A phenylalanine in a helix near the C-terminus offers a broad, nonpolar ring for a binder to surround. It belongs to a LuxR-family regulatory protein from Thermoflexibacter ruber, targeted here by an antibody Fv. All structures and changes in binding below are predictions, not measurements.

Target: MLNPANPLTKTEQRIFEVIGSGIISNKAIGNRLSISQHTVKNHKENIKQKLKLTTCQELLELAVQSKQFSPEEKTEE

Starting design: VH: EVKLLESGPGLVAPSESLSITCTISGFSLTDALVSWIRQPPGKGLEWLGVISSKGNTAFNSLFKSRLSITRDNSKSQVFLEMDSLQTDDTAMYYCAKAFLLLLFDYWGQGTSVTVSS VL: EIVMTQSPKFMSTSIGDRVNITCKATQNVSFILTWYQQKPGQSPQALIFLASNRYTGVPARFTGSGSGTDFTLTINNVKSEDLADYFCLQAYSPPPTFGSGTKLEIK

Predicted structure:
Amino acid sequence: MLNPANPLTKTEQRIFEVIGSGIISNKAIGNRLSISQHTVKNHKENIKQKLKLTTCQELLELAVQSKQFSPEEKTEE
Amino acid sequence: EVKLLESGPGLVAPSESLSITCTISGFSLTDALVSWIRQPPGKGLEWLGVISSKGNTAFNSLFKSRLSITRDNSKSQVFLEMDSLQTDDTAMYYCAKAFLLLLFDYWGQGTSVTVSS
Amino acid sequence: EIVMTQSPKFMSTSIGDRVNITCKATQNVSFILTWYQQKPGQSPQALIFLASNRYTGVPARFTGSGSGTDFTLTINNVKSEDLADYFCLQAYSPPPTFGSGTKLEIK
Repeated sequence: MLNPANPLTKTEQRIFEVIGSGIISNKAIGNRLSISQHTVKNHKENIKQKLKLTTCQELLELAVQSKQFSPEEKTEE
Repeated sequence: EVKLLESGPGLVAPSESLSITCTISGFSLTDALVSWIRQPPGKGLEWLGVISSKGNTAFNSLFKSRLSITRDNSKSQVFLEMDSLQTDDTAMYYCAKAFLLLLFDYWGQGTSVTVSS
Repeated sequence: EIVMTQSPKFMSTSIGDRVNITCKATQNVSFILTWYQQKPGQSPQALIFLASNRYTGVPARFTGSGSGTDFTLTINNVKSEDLADYFCLQAYSPPPTFGSGTKLEIK
């Protein structure tokens, strides 16, 4: 039985989705998600490691293209 | 252990509607994307649509007018509805889990649907 | 939509052989390409994601390569359990599209 690649955590998914909106700087992501840019940096490195990406451009490209397949986030209220 | 299991009607008359249930276990629908994919006899796989972790849907434009995907998180079920079936809608229908970018890491066993008089 | 054309459509090989299966896209799909294996009577199973990365539990004899429009799945040291259909999938541009498929038979 085949297992998935090492999956993203919920926080990593949130960061990945923010990157898909075109926001790549650690500071901007941190401001959007109310976490420190140090924490964002660590999560981005984990995402790249899990997805076997080597560059920020690959991460940005993947996140932007992923958003084309994911519908707009619903407003919960 | 991640599992997906499709349950459908088997046989559908032309012009009628199809309803298939995907029952999942080993993950929460709020943590993954679930797609529907079909495989007509002697043909390749066709992606039909997806429901995201947040409940939003997107559809293949070739089928968009006939498809609905919904879910019930408390029952761990995803539902595919397709209207106005014709004989060329005969296929094996799969649900599949994706964690990212439609990377389908787990598939159900499939349910066969035949559209015939 | 992006058409994914696989070659060969059929291949008959011997245990121990090295097999190459190609997938060609009509437009650039960057590295966002997945390979699937479908054994007879089974649903598809993932082998390779993002062109070259093995899913957990996939044997090392399976390798993926390429980017852009030309991609290759290589099976080194073919085993009897590798009898299957093989499909690529691009998830770069909607709608996601599967390759035409390659049937691998073992002599």

That phenylalanine is F69. Numbering is sequential along each chain; binder residues are marked VH or VL, and unmarked residues are the target's.

Trial 1. What happens with VH D105Y + VL F31V + VL Y92K?

Result: The predicted effect is negative, and the complex cannot be modelled reliably. Originally, VH D105 in CDR-H3 meets P4, VL F31 in CDR-L1 covers L53, E58 and L62, and VL Y92 in CDR-L3 rests against Q65. Losing two interface rings may sacrifice nonpolar coverage.

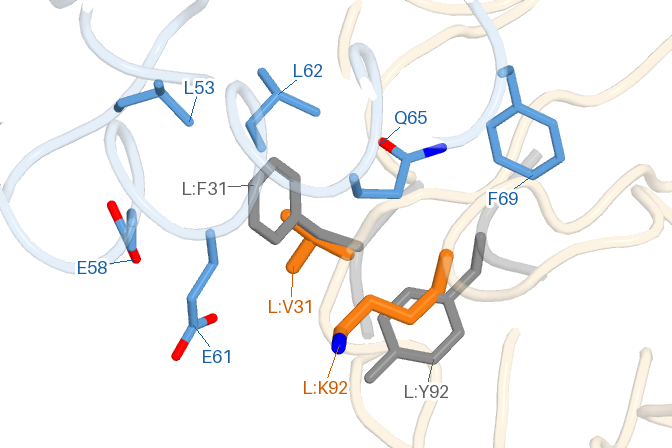
VL F31V and VL Y92K near L53, L62 and Q65, with old side chains gray, new ones orange and target residues blue. Dashes in these pictures mark polar contacts in a single prediction; a bond that most other predictions lack is treated as absent in the text.

Trial 2. How does VH Y106N + VL T56S + VL Y92M fare?

Result: The predicted effect is neutral. VH N106 in CDR-H3 only grazes P4, which the tyrosine covered. VL S56 in CDR-L2 trades hydrogen bonds with N3 and P4 for contact with M1. VL M92 keeps Q65, suggesting that a long nonpolar chain can replace the ring.

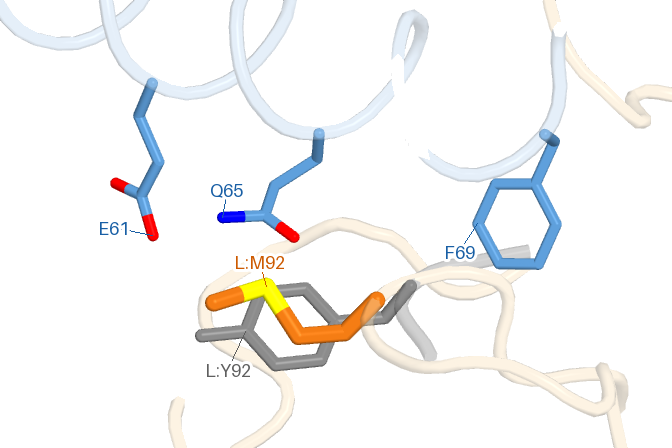
VL Y92M near E61, Q65 and F69.

Trial 3. What about VH N56Y + VL N53E?

Result: The predicted effect is negative, with no dependable structure. VH N56 in CDR-H2 touches P71 and hydrogen-bonds to the E72 backbone, an arrangement that tyrosine may be too large to keep. VL N53 in CDR-L2 adjoins K52, but offering an opposite charge does not rescue the pair.

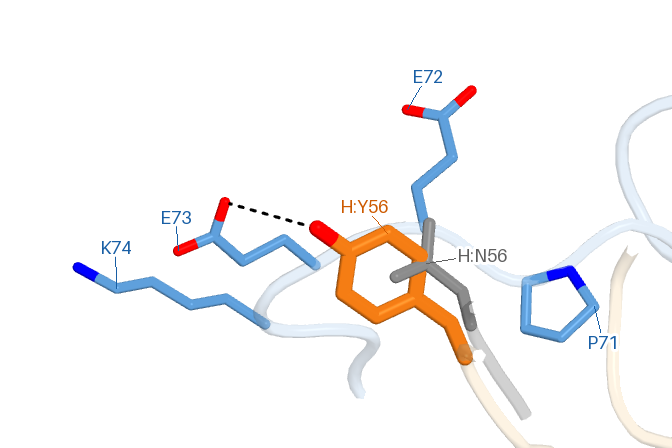
VH N56Y near P71, E72 and E73.

Trial 4. What does VL T56S + VL P96L do?

Result: Here the predicted effect is negative, and the docking is uncertain. Serine was tolerated in trial 2, so suspicion falls on VL position 96 in CDR-L3. Its proline touches F69, and a longer leucine may crowd that ring.

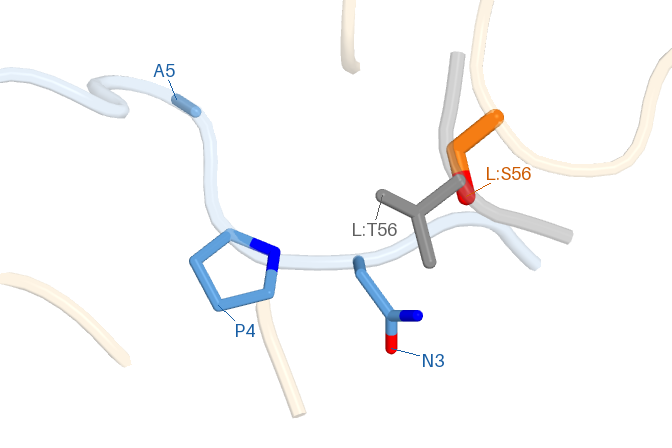
VL T56S near N3, P4 and A5.

Trial 5. How does VH L101A + VL F49E + VL N53Y compare?

Result: The predicted effect is negative, without a trustworthy model. VH L101 in CDR-H3 contacts L62 and S66, while framework VL F49 covers A5 and L51. Shrinking one and charging the other probably weakens hydrophobic packing, though the tyrosine introduced near K52 could also contribute.

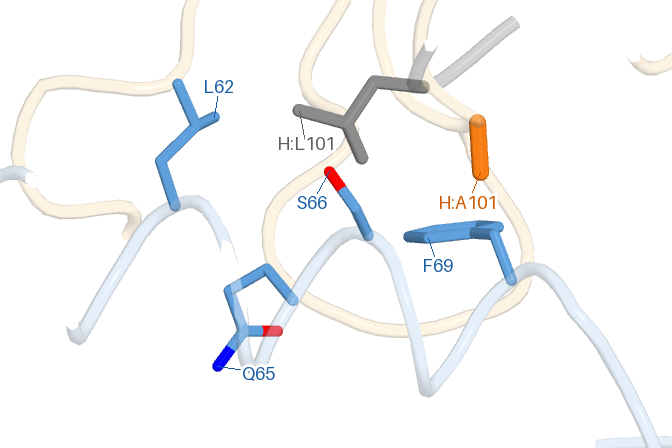
VH L101A near L62, S66 and F69.

Trial 6. What follows from VH L101I + VL P96A?

Result: The predicted effect is positive, and both edits enter the running best. VH I101 keeps S66 but loses L62, and VL A96 only brushes F69. VL T56 gains a hydrogen bond to the N3 backbone. Relief of crowding is possible, but the contacts do not clearly explain the gain.

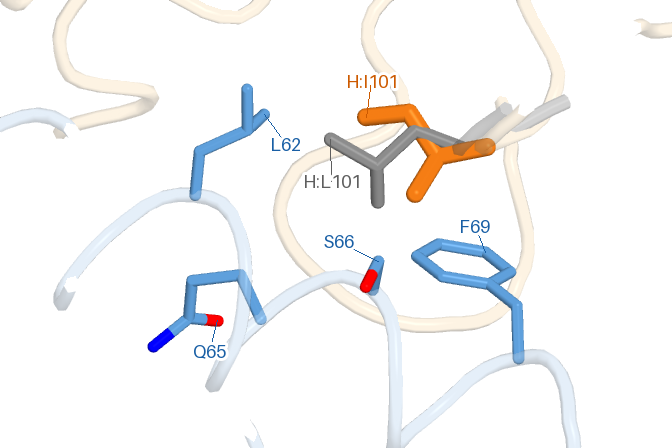
VH L101I near L62, S66 and F69.

Trial 7. What happens with VH I101L + VH Y106I + VL Y92T?

Result: The predicted effect is strongly negative. VH L101 regains L62, but VH I106 loses the tyrosine's hydrogen bond to N3, and VL T92 only skims Q65. Threonine may be too short there, though the other edits could share responsibility.

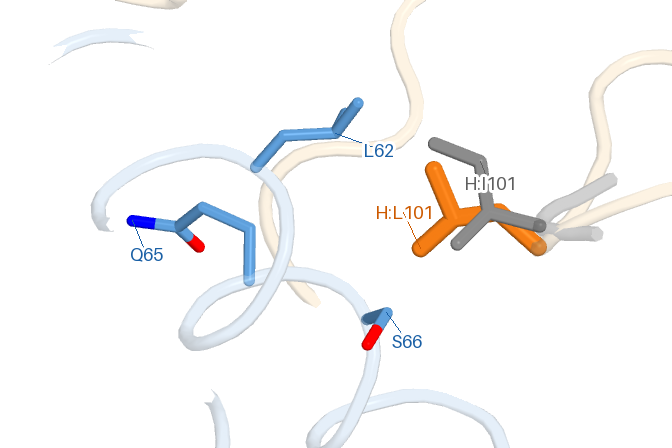
VH I101L near L62, Q65 and S66.

Trial 8. How does VL S30Y + VL S93D fare?

Result: A large negative effect is predicted, and the binder's placement is unresolved. VL S30 in CDR-L1 hydrogen-bonds to E61, and VL S93 in CDR-L3 lies at the edge of Q68 and F69. Tyrosine may displace that bond, while aspartate brings charge near a nonpolar ring.

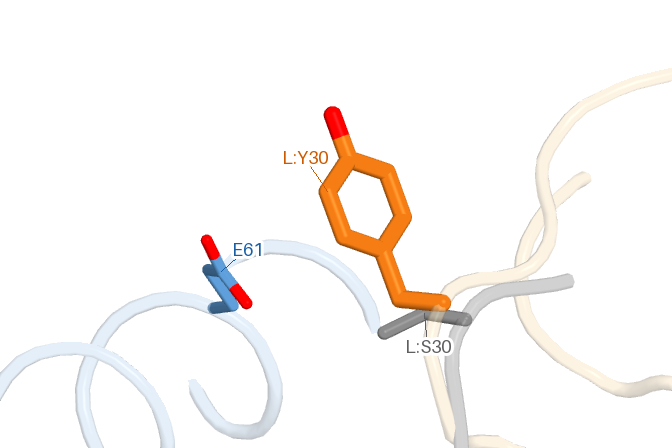
VL S30Y near E61.

Trial 9. What about VH L102Y + VH D105P + VL Y55F?

Result: The predicted effect is negative. VH Y102 in CDR-H3 keeps F69 and adds a hydrogen bond to its backbone. However, VH P105 leaves P4, and VL F55 in CDR-L2 exchanges N3 and P4 for L2. A disturbed fit around the target's N-terminus may outweigh the new bond.

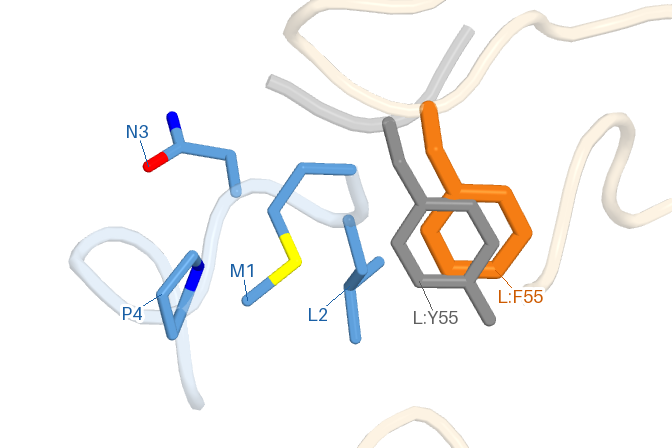
VL Y55F near L2, N3 and P4.

Trial 10. What does VH L102P + VL Y92F do?

Result: Predicted binding is essentially unchanged. VH P102 retains F69, and VL F92 retains Q65. A compact proline apparently suffices against the ring, and the tyrosine hydroxyl seems dispensable.

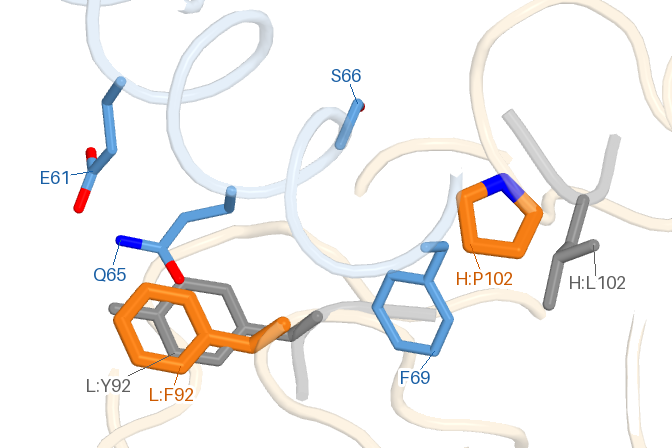
VL Y92F and VH L102P near Q65, S66 and F69.

Trial 11. How does VH A58L + VH L102P compare?

Result: This pair has a positive predicted effect and is carried forward. VH L58 in CDR-H2 keeps P71 with a larger nonpolar side chain, VH P102 keeps F69, and VH S52 gains S70. Trial 10 hints that leucine supplies the benefit, but neither edit is tested alone.

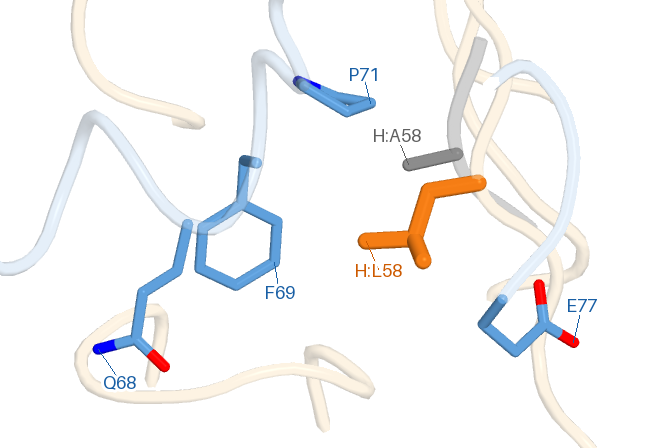
VH A58L near F69 and P71.

Trial 12. What follows from VH I101V + VL T56E?

Result: The predicted effect is neutral, so the running best stands. VH I101 now reaches L51 and L62, whereas the shorter valine meets S66. VL E56 forms a backbone-to-backbone hydrogen bond with N3, which threonine was only grazing. These changes may offset each other.

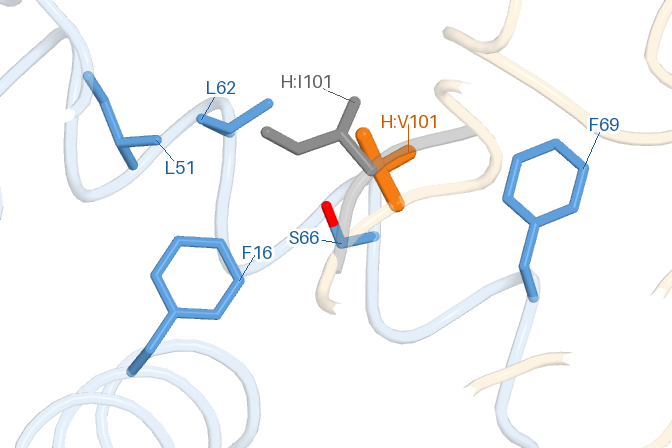
VH I101V near L51, L62 and S66.

Trial 13. What happens with VH F59T + VL N53D?

Result: The predicted effect is negative. VH T59 in CDR-H2 loses a faint contact with E77, and VL D53 touches K52 as asparagine did, without a salt bridge. These small differences leave the decline unexplained.

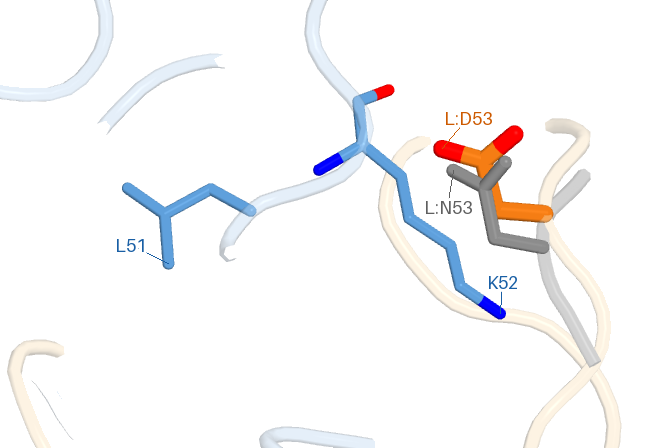
VL N53D near L51 and K52.

Trial 14. How does VH L58I + VH I101K + VL A91Q fare?

Result: The predicted effect is sharply negative, and the binder shifts. VH I58 adds F69 to its P71 contact, but VH K101 abandons L51 and L62 for S66. VL Q91 in CDR-L3 retains little of alanine's contact with F69. Long polar side chains probably suit these hydrophobic surroundings poorly.

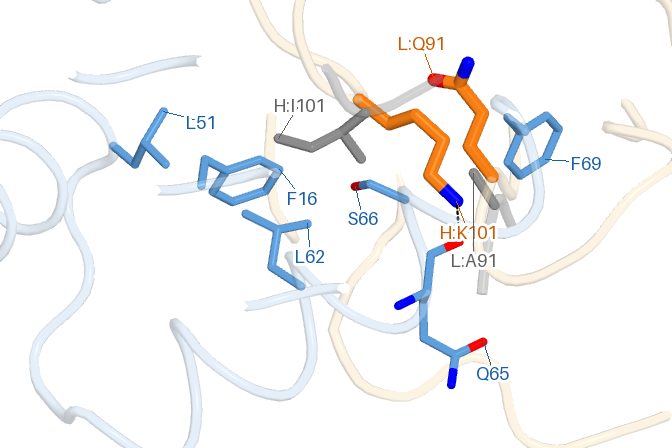
VH I101K and VL A91Q near L51, L62 and F69.

Trial 15. What about VH L100T + VL Y92S?

Result: A negative effect is predicted. VH L100 in CDR-H3 lies against Q13 and F16, which threonine only brushes. VL S92 gives up E61 and Q65, although its backbone hydrogen-bonds to Q68. Both smaller side chains likely leave surface uncovered.

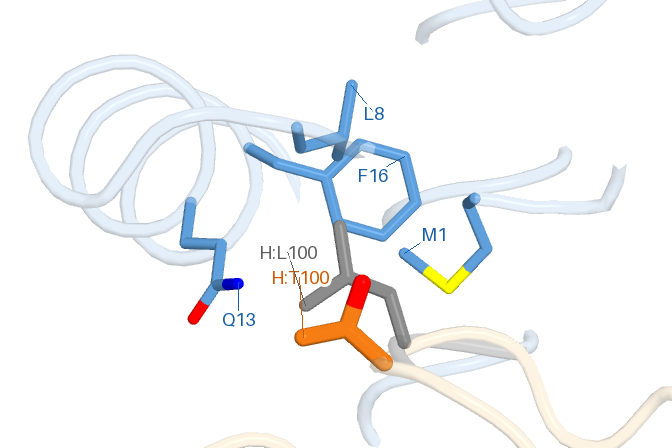
VH L100T near L8, Q13 and F16.

Trial 16. What does VH T57S + VH L100I + VL A91T do?

Result: The predicted effect is positive, and all three join the running best. VH S57 in CDR-H2 remains marginal to P71, VH I100 keeps Q13 and F16, and VL T91 keeps F69. With the same partners retained, a snugger fit is plausible but unproven.

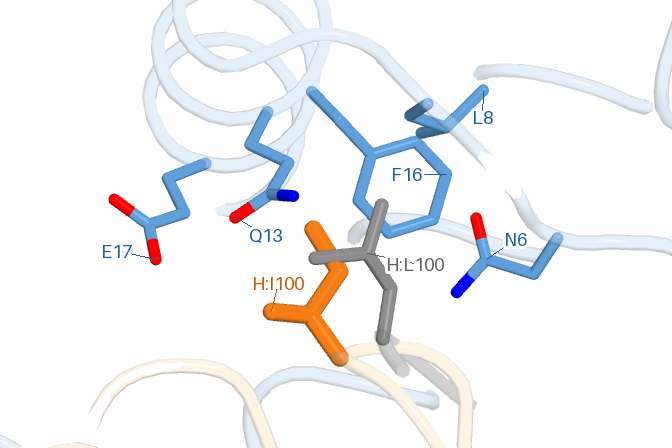
VH L100I near Q13, F16 and E17.

Trial 17. How does VH F99L + VL S30H + VL T91V compare?

Result: The predicted effect is negative and large. VH position 99 in CDR-H3 exchanges a light contact with P4 for equally light ones with P7, L8 and Q13. VL H30 still hydrogen-bonds to E61, and VL V91 still meets F69. VL Y92 loses E61, perhaps crowded by histidine, but this hardly explains so large a drop.

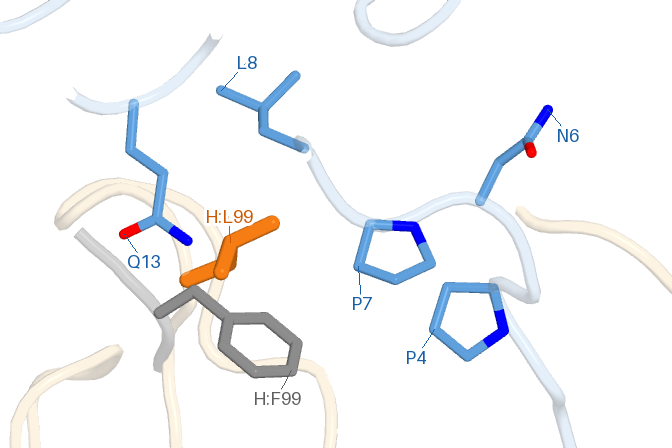
VH F99L near P4, P7, L8 and Q13.

Trial 18. What follows from VL F49W + VL L50K?

Result: The predicted effect is negative. VL W49 trades A5 and K52 for L51. VL K50 in CDR-L2 touches K52 and L53 and hydrogen-bonds to the K52 backbone, but leaves L62. Losing that leucine pairing and bringing like charges together may cost more than the bond returns.

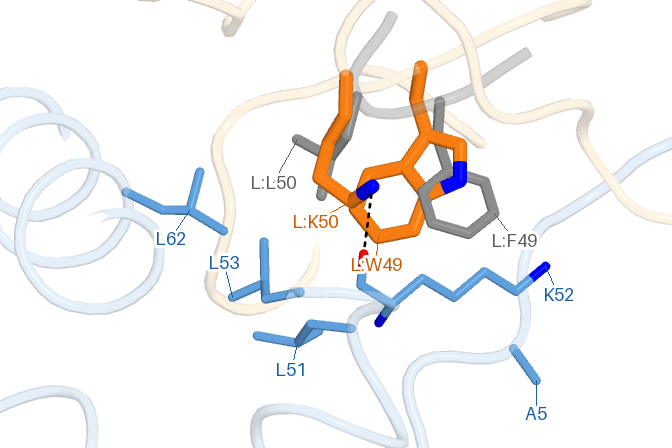
VL F49W and VL L50K near L51, K52 and L62.

The overall best comes from trial 16 and carries VH T57S + A58L + L100I + L101I + L102P and VL A91T + P96A. Its interface is confidently modelled, and its predicted effect relative to the start is strongly positive.

Final design: VH: EVKLLESGPGLVAPSESLSITCTISGFSLTDALVSWIRQPPGKGLEWLGVISSKGNSLFNSLFKSRLSITRDNSKSQVFLEMDSLQTDDTAMYYCAKAFIIPLFDYWGQGTSVTVSS VL: EIVMTQSPKFMSTSIGDRVNITCKATQNVSFILTWYQQKPGQSPQALIFLASNRYTGVPARFTGSGSGTDFTLTINNVKSEDLADYFCLQTYSPPATFGSGTKLEIK

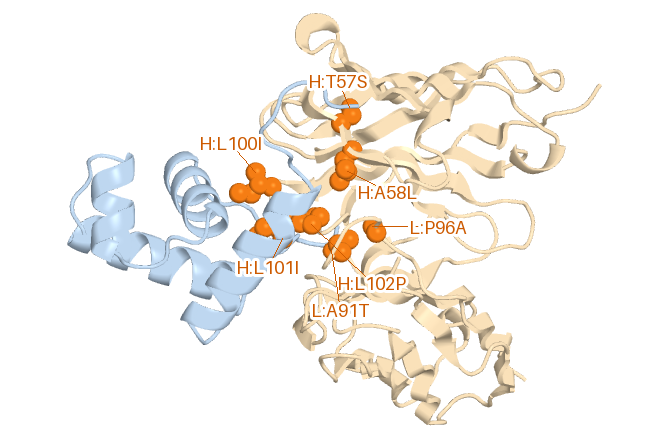
The final complex, with the target pale blue, the binder pale orange and side chains that differ from the start as orange spheres.

The predictions favor compact side chains around F69: proline at VH 102, threonine at VL 91 and alanine at VL 96, supported by VH W47 and VL P94. They favor isoleucines at VH 100 and 101 against F16, L51 and L62, with VL F31, I32, F49 and L50 covering the neighboring surface. VL 92 appears to need a ring or long nonpolar chain along Q65. Leucine is favored at VH 58, although its P71 contact does not persist clearly in the final model.

At the rim, the best design keeps the salt bridge from VH D31 to K10, and hydrogen bonds from VL S30 to E61 and from VH N56 to the P71 and E72 backbone. Because edits always come in groups, individual preferences remain inferences. The predictions argue against charge at VH 101, VL 49 or VL 50, short polar residues at VH 100 or VL 92, rings at VL 30, and long side chains at VL 91 or 96 beside F69.